Student: The target is a cupin domain-containing protein from Halomonadaceae: MISLKLKQAYSDLESICSVANMGAEVLEGDPQASSRMLEGNIGDPLSCGIFGCTGGKYRVVYTFSEHATVVEGTVILTNESTGESMEYHEGDSWFVKQGTPVIWDVKSDTFIKHFGAATQP

The starting binder is a nanobody: QVQLVESGGGLVQPGGSLRLSCAASGFTLVPFTVGWYRQAPGKQRELVARFFVFAPIEYADSVKGRFTISGDNAKNTVYLQMNSLKPEDTAVYYCNAEGYSRRRPGTIEDYWGQGTQVTVSS

Predicted starting complex, target first:
Amino acid sequence: MISLKLKQAYSDLESICSVANMGAEVLEGDPQASSRMLEGNIGDPLSCGIFGCTGGKYRVVYTFSEHATVVEGTVILTNESTGESMEYHEGDSWFVKQGTPVIWDVKSDTFIKHFGAATQP
Amino acid sequence: QVQLVESGGGLVQPGGSLRLSCAASGFTLVPFTVGWYRQAPGKQRELVARFFVFAPIEYADSVKGRFTISGDNAKNTVYLQMNSLKPEDTAVYYCNAEGYSRRRPGTIEDYWGQGTQVTVSS
Repeated sequence: MISLKLKQAYSDLESICSVANMGAEVLEGDPQASSRMLEGNIGDPLSCGIFGCTGGKYRVVYTFSEHATVVEGTVILTNESTGESMEYHEGDSWFVKQGTPVIWDVKSDTFIKHFGAATQP
Repeated sequence: QVQLVESGGGLVQPGGSLRLSCAASGFTLVPFTVGWYRQAPGKQRELVARFFVFAPIEYADSVKGRFTISGDNAKNTVYLQMNSLKPEDTAVYYCNAEGYSRRRPGTIEDYWGQGTQVTVSS
């Protein structure tokens, strides 16, 4: 069992530098990503971890399905397939299917989520 | 000074194993997509495996199930474990790191090692 707590500081994330390094298209600013995998790796059938980034806006196509909960900060997610947007704050969660094109609009200086991911062929 | 250094190549019999290492100095590998490429005599360089900490690992079809790429962040090193080696795997193996970093903001960086020879023959 892996604990994912809202009131825990996640200060030891590894820097990924620009979100462009994870295949995102930067739209505004220069958002910097960081992460720590807690179980498995991205691309495994099941994995989970912590993701952080700084303020800015970027576009990404999900290569995995994800359930995520906001630990810190505020983000607006836009599903580009449907045009629907929603704002998420600490304690809010979403589910996104593998293959979904999403715009991430990080409104806070820092943003942190914990997530579970599933990847299917 | 920025460089990638491959090691672990050598002569091995068919069915044997080797582990290649790619150590970076002068920069941190973690933000980069790190790839192993190989070039046999008279052939074009081809992708073998590509690793990024936040993406699915990519393998060439010819090595799937036999080769495994992995990283050790504490040693700033990426490995290629090569099992069940075949004569067709004979090549010079190169390490590549590509991505953005703090060294040159806004510029994609692309680093190559000098290569290490792998020879599979009886």

Where do they meet?

Tutor: The complexes are computer models, so every structure and binding outcome is predicted rather than measured. Numbering runs sequentially along each chain, without an antibody scheme.

In the binder's CDR1 loop, Val30 rests against target Glu14, and Pro31 against target Ile16 and Cys17, all strand residues. In CDR2, Phe52 meets target Met22, Val53 meets target Ile16, Phe54 occupies a largely hydrophobic patch, and Pro56 lies on target loop residues Ile42, Gly43 and Thr63. In CDR3, Tyr100 covers target Ser18, Ala20 and Asn21. The backbones of binder Pro31 and Tyr100 both hydrogen-bond to that asparagine.

Each step alters the binder and is compared with the reference, the best design so far.

Student: Step 1 is Val30→Phe, at the contact with target Glu14. Is predicted binding up, down or flat?

Tutor: Down. The variant has no reliable placement on the target. The ring may be too bulky, but there are no contacts to confirm that.

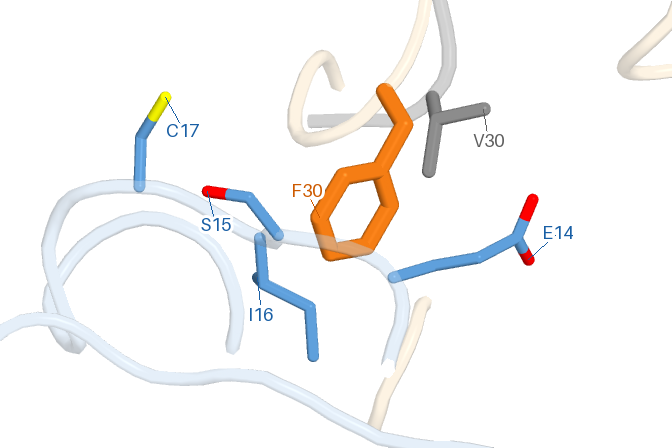
Val30→Phe laid onto the earlier pose near target Glu14, Ser15, Ile16 and Cys17, with the old side chain gray, the new one orange and target residues blue. The close-ups each come from a single predicted structure, whose polar contacts are dashed; some don't hold up in repeat predictions, and the text doesn't count them.

Student: Step 2 is Gly99→Leu/Ser101→Gly. The glycine grazes target Asn21, and the serine target Cys17. What is the expected effect?

Tutor: It is expected to diminish binding, again without a dependable complex. Leucine might crowd the loop, or the new glycine might loosen it; this pair cannot separate the two.

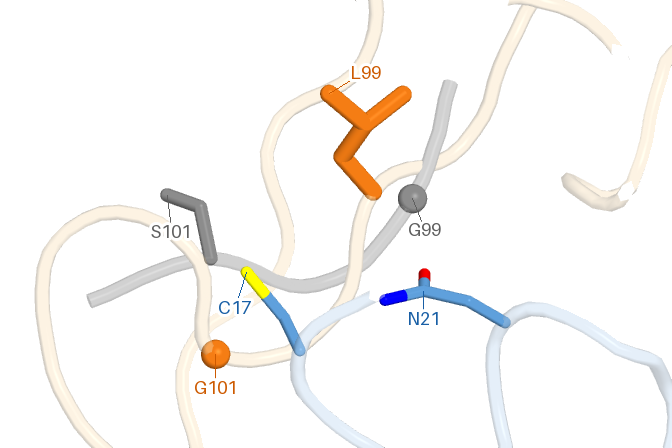
Gly99→Leu/Ser101→Gly with target Cys17 and Asn21.

Student: Step 3 is Phe54→Leu. The ring touches target Ile16, Met22, Ser35, Ile42, Phe51, Phe64 and Phe115. Does the modelled variant hold on as well as before?

Tutor: Yes, it is predicted to hold on better, and it becomes the reference. Leucine gives up target Phe64 and Phe115 but keeps the rest. A smaller, branched hydrophobic side chain may settle more comfortably here, even though it touches less.

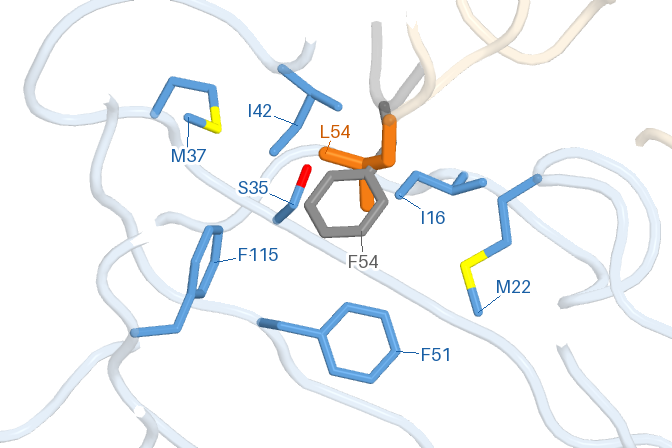
Phe54→Leu among target Ile16, Met22, Ser35, Ile42, Phe51 and Phe115.

Student: Step 4 is Tyr100→Ser. Tyrosine now lies against target Ser18 and Ala20, with its backbone bonded to Asn21. Is binding predicted to be better?

Tutor: No, worse. The backbone bond survives, but the packing disappears, and binder Val30 loses target Glu14. Serine is probably too small to cover this surface.

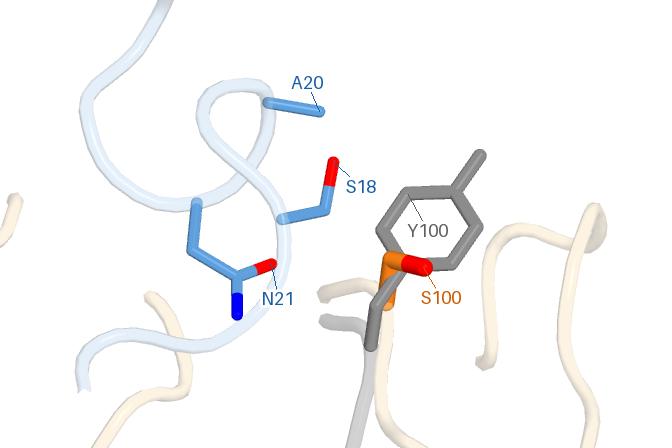
Tyr100→Ser beside target Ser18, Ala20 and Asn21.

Student: Step 5 is Phe52→Met/Tyr100→His. In the reference, Phe52 only brushes target Asn21, while Tyr100 meets target Ser18, Ala20 and Asn21. What is the verdict?

Tutor: Favourable; predicted binding rises greatly, and this becomes the reference. Met52 nestles against target Met22 and Gly23, and binder Val53 also gains Met22. His100 keeps target Ser18 and the backbone bond to Asn21, but loses Ala20. Flexible methionine may follow the surface better than a rigid ring, though neither substitution can be credited alone.

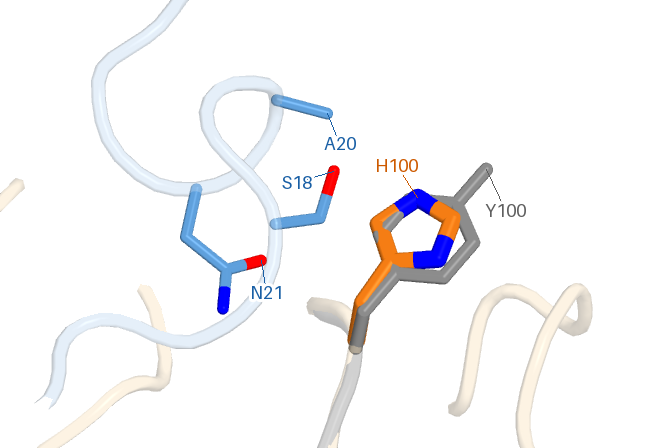
Tyr100→His beside target Ser18, Ala20 and Asn21.

Student: Step 6 is Leu54→Phe/Arg102→Lys. The leucine now contacts target Ile16, Met22, Ser35 and Phe51, and the arginine skims target Ser15 and Cys17. Up, down or flat?

Tutor: Far down in the prediction, with no trustworthy placement. That agrees with the earlier preference for leucine at binder position 54, although the lysine may contribute.

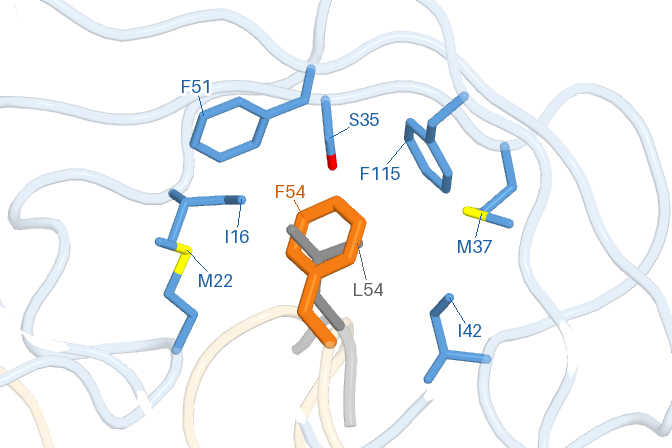
Leu54→Phe laid onto the earlier pose, among target Ile16, Met22, Ser35 and Phe51.

Student: Step 7 is Thr33→Val/His100→Asn. The threonine just reaches target Asn21; the histidine touches target Ser18 and bonds to Asn21 through its backbone. What effect should I expect?

Tutor: Expect much weaker binding, with the binder sitting differently. Val33 still grazes target Asn21, but Asn100 now meets target Glu14 and hydrogen-bonds to the backbone of target Ser15. Losing the ring may unsettle the original arrangement, though its effect is not isolated.

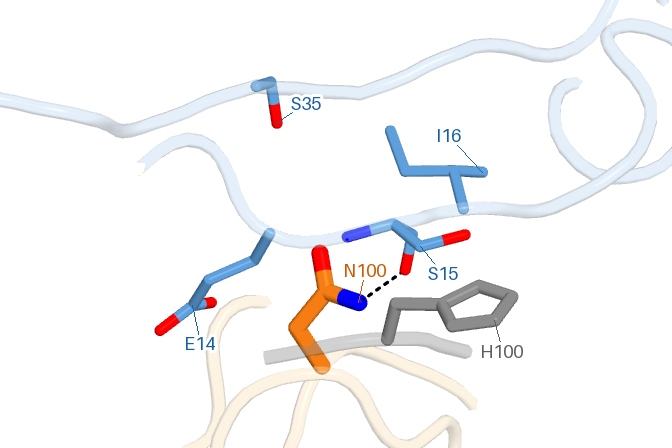
His100→Asn with the old binder laid onto the new pose, near target Glu14, Ser15, Ile16 and Ser35.

Student: Step 8 is Met52→His, where methionine lies on target Met22 and Gly23. Does this variant hold on as well?

Tutor: No, it is predicted to hold on far less well. His52 touches target Asn21 and Met22 and hydrogen-bonds to the Asn21 backbone, and binder His100 also gains packing against Asn21. However, binder Val53 loses target Ile16 and Met22, and binder Leu54 loses Ile16. The new polar bond apparently cannot repay the lost hydrophobic packing.

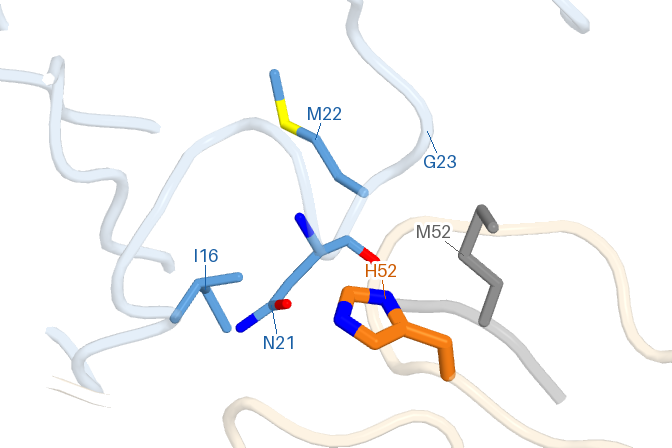
Met52→His with target Ile16, Asn21, Met22 and Gly23.

Student: Step 9 is Val30→Tyr, replacing the valine against target Glu14. Does the binder do better in the model?

Tutor: No, far worse. It adopts another orientation, with Tyr30 against target Met37, Asn41 and Ile42. Together with the phenylalanine result, this suggests that the original arrangement accommodates a large ring poorly here.

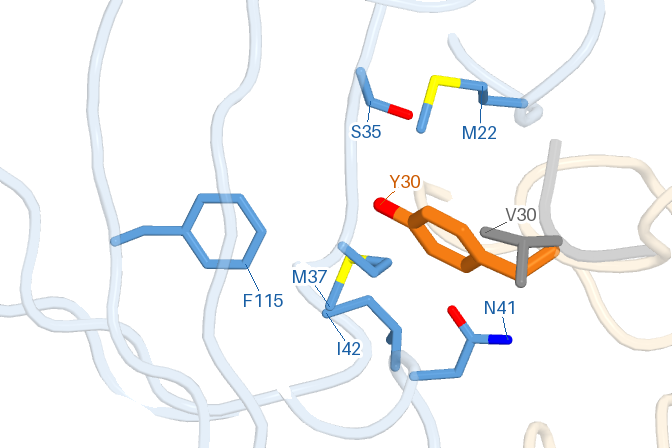
Val30→Tyr with the old binder laid onto the new pose, near target Met37, Asn41 and Ile42.

Student: Step 10 is Gly99→Leu alone, at the faint contact with target Asn21. What verdict would you give?

Tutor: Unfavourable; computed binding falls sharply. The binder shifts, and Leu99 finds no lasting target contact. Glycine may provide tight clearance or a backbone shape that leucine cannot, which would also fit step 2.

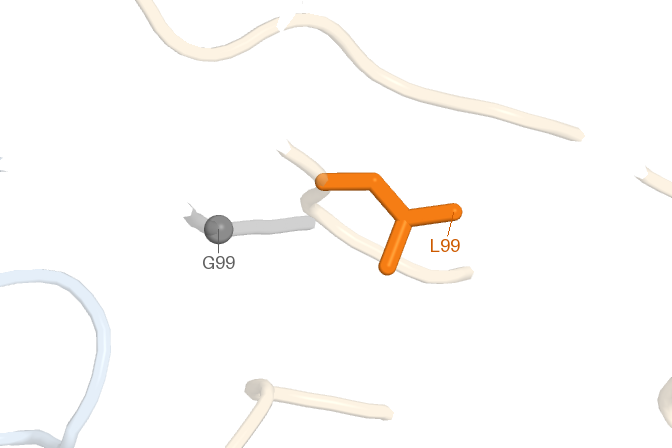
Gly99→Leu with the old binder laid onto the new pose and no target residue close enough to draw.

Student: Step 11 is Leu54→Met/His100→Leu. The original leucine touches target Ile16, Met22, Ser35 and Phe51, and the histidine target Ser18 and Asn21. Up, down or flat?

Tutor: Predicted binding is far down. Met54 keeps target Met22 and reaches Phe115, but loses Ile16, Ser35 and Phe51. Binder Leu100 preserves the histidine's contacts. That points toward a poorer fit at position 54, although the paired change prevents firm blame.

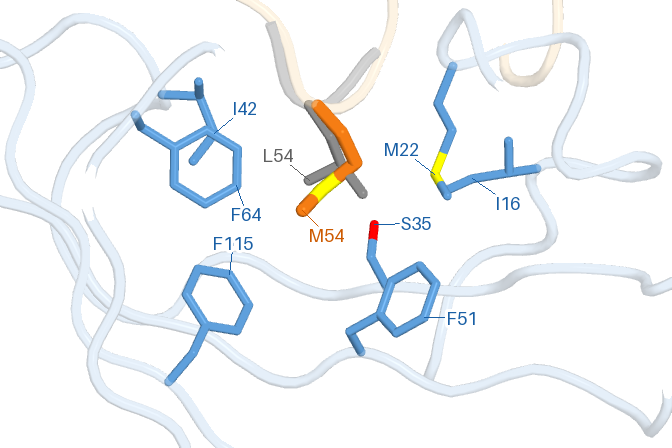
Leu54→Met among target Ile16, Met22, Ser35, Phe51 and Phe115.

Student: Step 12 is Pro31→Glu. Proline rests on target Ile16 and Cys17, with its backbone bonded to Asn21. What is the expected effect?

Tutor: It is expected to diminish binding greatly. Only the backbone bond remains at that position. A flexible, charged side chain is probably a poor replacement for a compact ring on this nonpolar stretch.

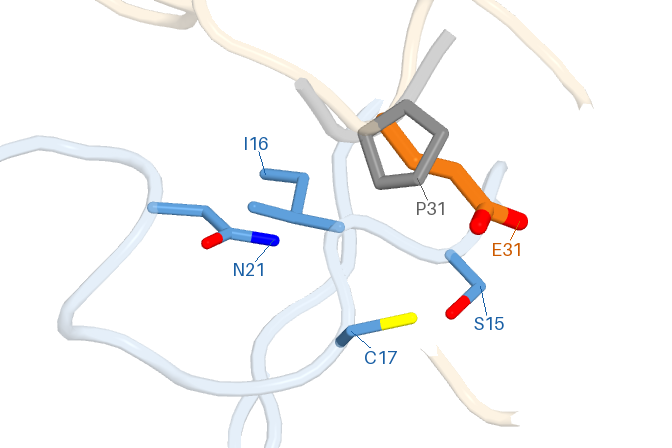
Pro31→Glu with target Ser15, Ile16, Cys17 and Asn21.

Student: Step 13 is Pro31→Ala/His100→Tyr. The proline covers target Ile16 and Cys17, the histidine covers target Ser18, and both backbones bond to target Asn21. Does the variant hold on as well?

Tutor: Yes, about as well in the prediction, so the reference stays. Ala31 keeps target Ile16 but loses Cys17, Tyr100 adds target Ala20, and both backbone bonds persist. Each substitution may be tolerated, or a loss and a gain may cancel.

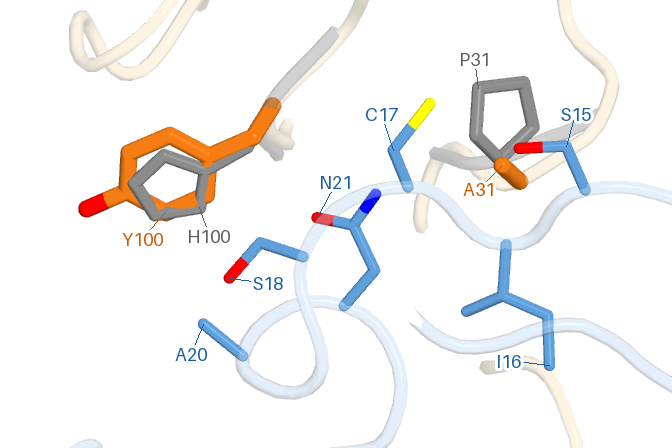
Pro31→Ala/His100→Tyr with target Ile16, Cys17, Ser18, Ala20 and Asn21.

Student: Step 14 is Ala55→Pro. Alanine lightly touches target Ile42 and Thr63. Is predicted binding better?

Tutor: No, much worse, and no convincing complex emerges. Proline restricts the backbone and removes its amide hydrogen, so it might distort the loop between binder Leu54 and Pro56.

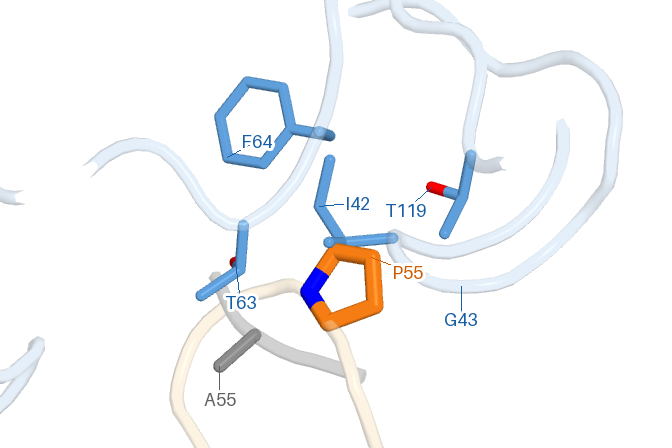
Ala55→Pro laid onto the earlier pose, near target Ile42, Gly43, Thr63, Phe64 and Thr119.

Student: Step 15 is Pro31→Leu/Met52→Trp. The proline meets target Ile16, Cys17 and Asn21, and the methionine target Met22 and Gly23. Your verdict?

Tutor: Unfavourable; predicted binding drops steeply, and the binder's placement is uncertain. Both replacements are larger, so crowding is plausible, but either could be responsible.

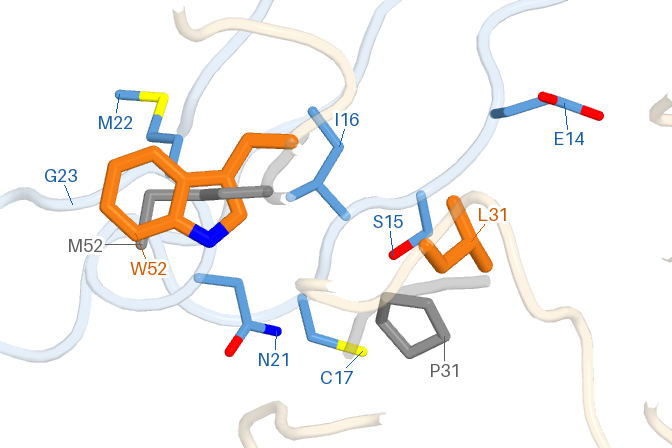
Pro31→Leu/Met52→Trp with target Ile16, Cys17, Asn21, Met22 and Gly23.

Student: Step 16 is Ser101→Arg, where serine brushes target Cys17. Up, down or flat?

Tutor: Down, by prediction. Arg101 makes no consistent contact with the target. The serine contributes so little contact that its loss does not clearly explain the decline.

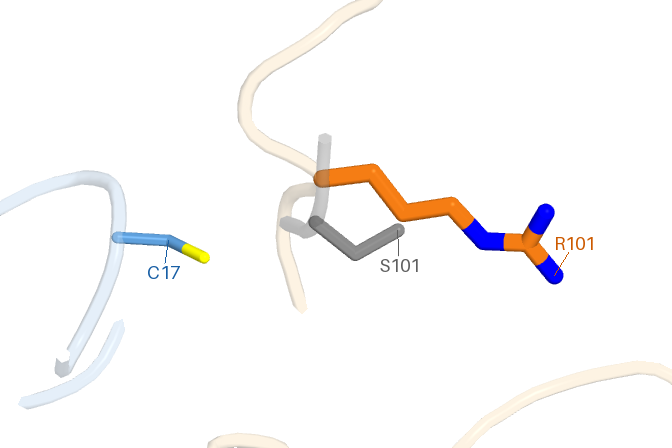
Ser101→Arg near target Cys17.

Student: Which design is best overall?

Tutor: The reference from step 5, carrying Phe52→Met/Phe54→Leu/Tyr100→His. It has a confidently modelled interface and is predicted to bind far better than the start.

Its sequence is: QVQLVESGGGLVQPGGSLRLSCAASGFTLVPFTVGWYRQAPGKQRELVARFMVLAPIEYADSVKGRFTISGDNAKNTVYLQMNSLKPEDTAVYYCNAEGHSRRRPGTIEDYWGQGTQVTVSS

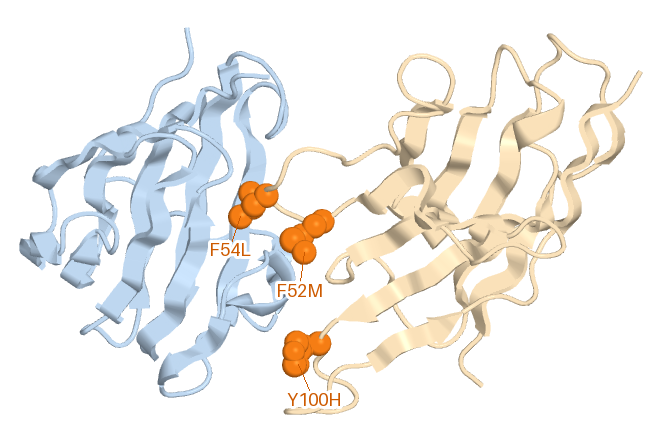
The whole final complex, with the target pale blue, the binder pale orange and the side chains that differ from the start as orange spheres.

Student: What does this target want from a binder?

Tutor: The predictions favor well-fitted hydrophobic side chains around target Ile16 and Met22. Binder CDR2 supplies them with flexible Met52, compact Val53 and branched Leu54, while Pro56 covers the neighbouring target loops. Leucine over phenylalanine at position 54 is the one gain shown in isolation.

In CDR1, they favor small nonpolar residues, Val30 and Pro31, along the target strand. Target Asn21 takes backbone hydrogen bonds from binder positions 31 and 100, but those positions seem to need side-chain packing too. At 100, the better designs have a histidine or tyrosine ring over target Ser18.

On the binder, the predictions argue against aromatic bulk at 30, glutamate at 31, histidine at 52 and serine at 100. They also favor keeping Ala55, Gly99 and Ser101, small residues that hardly reach the target but may help the loops hold their shape.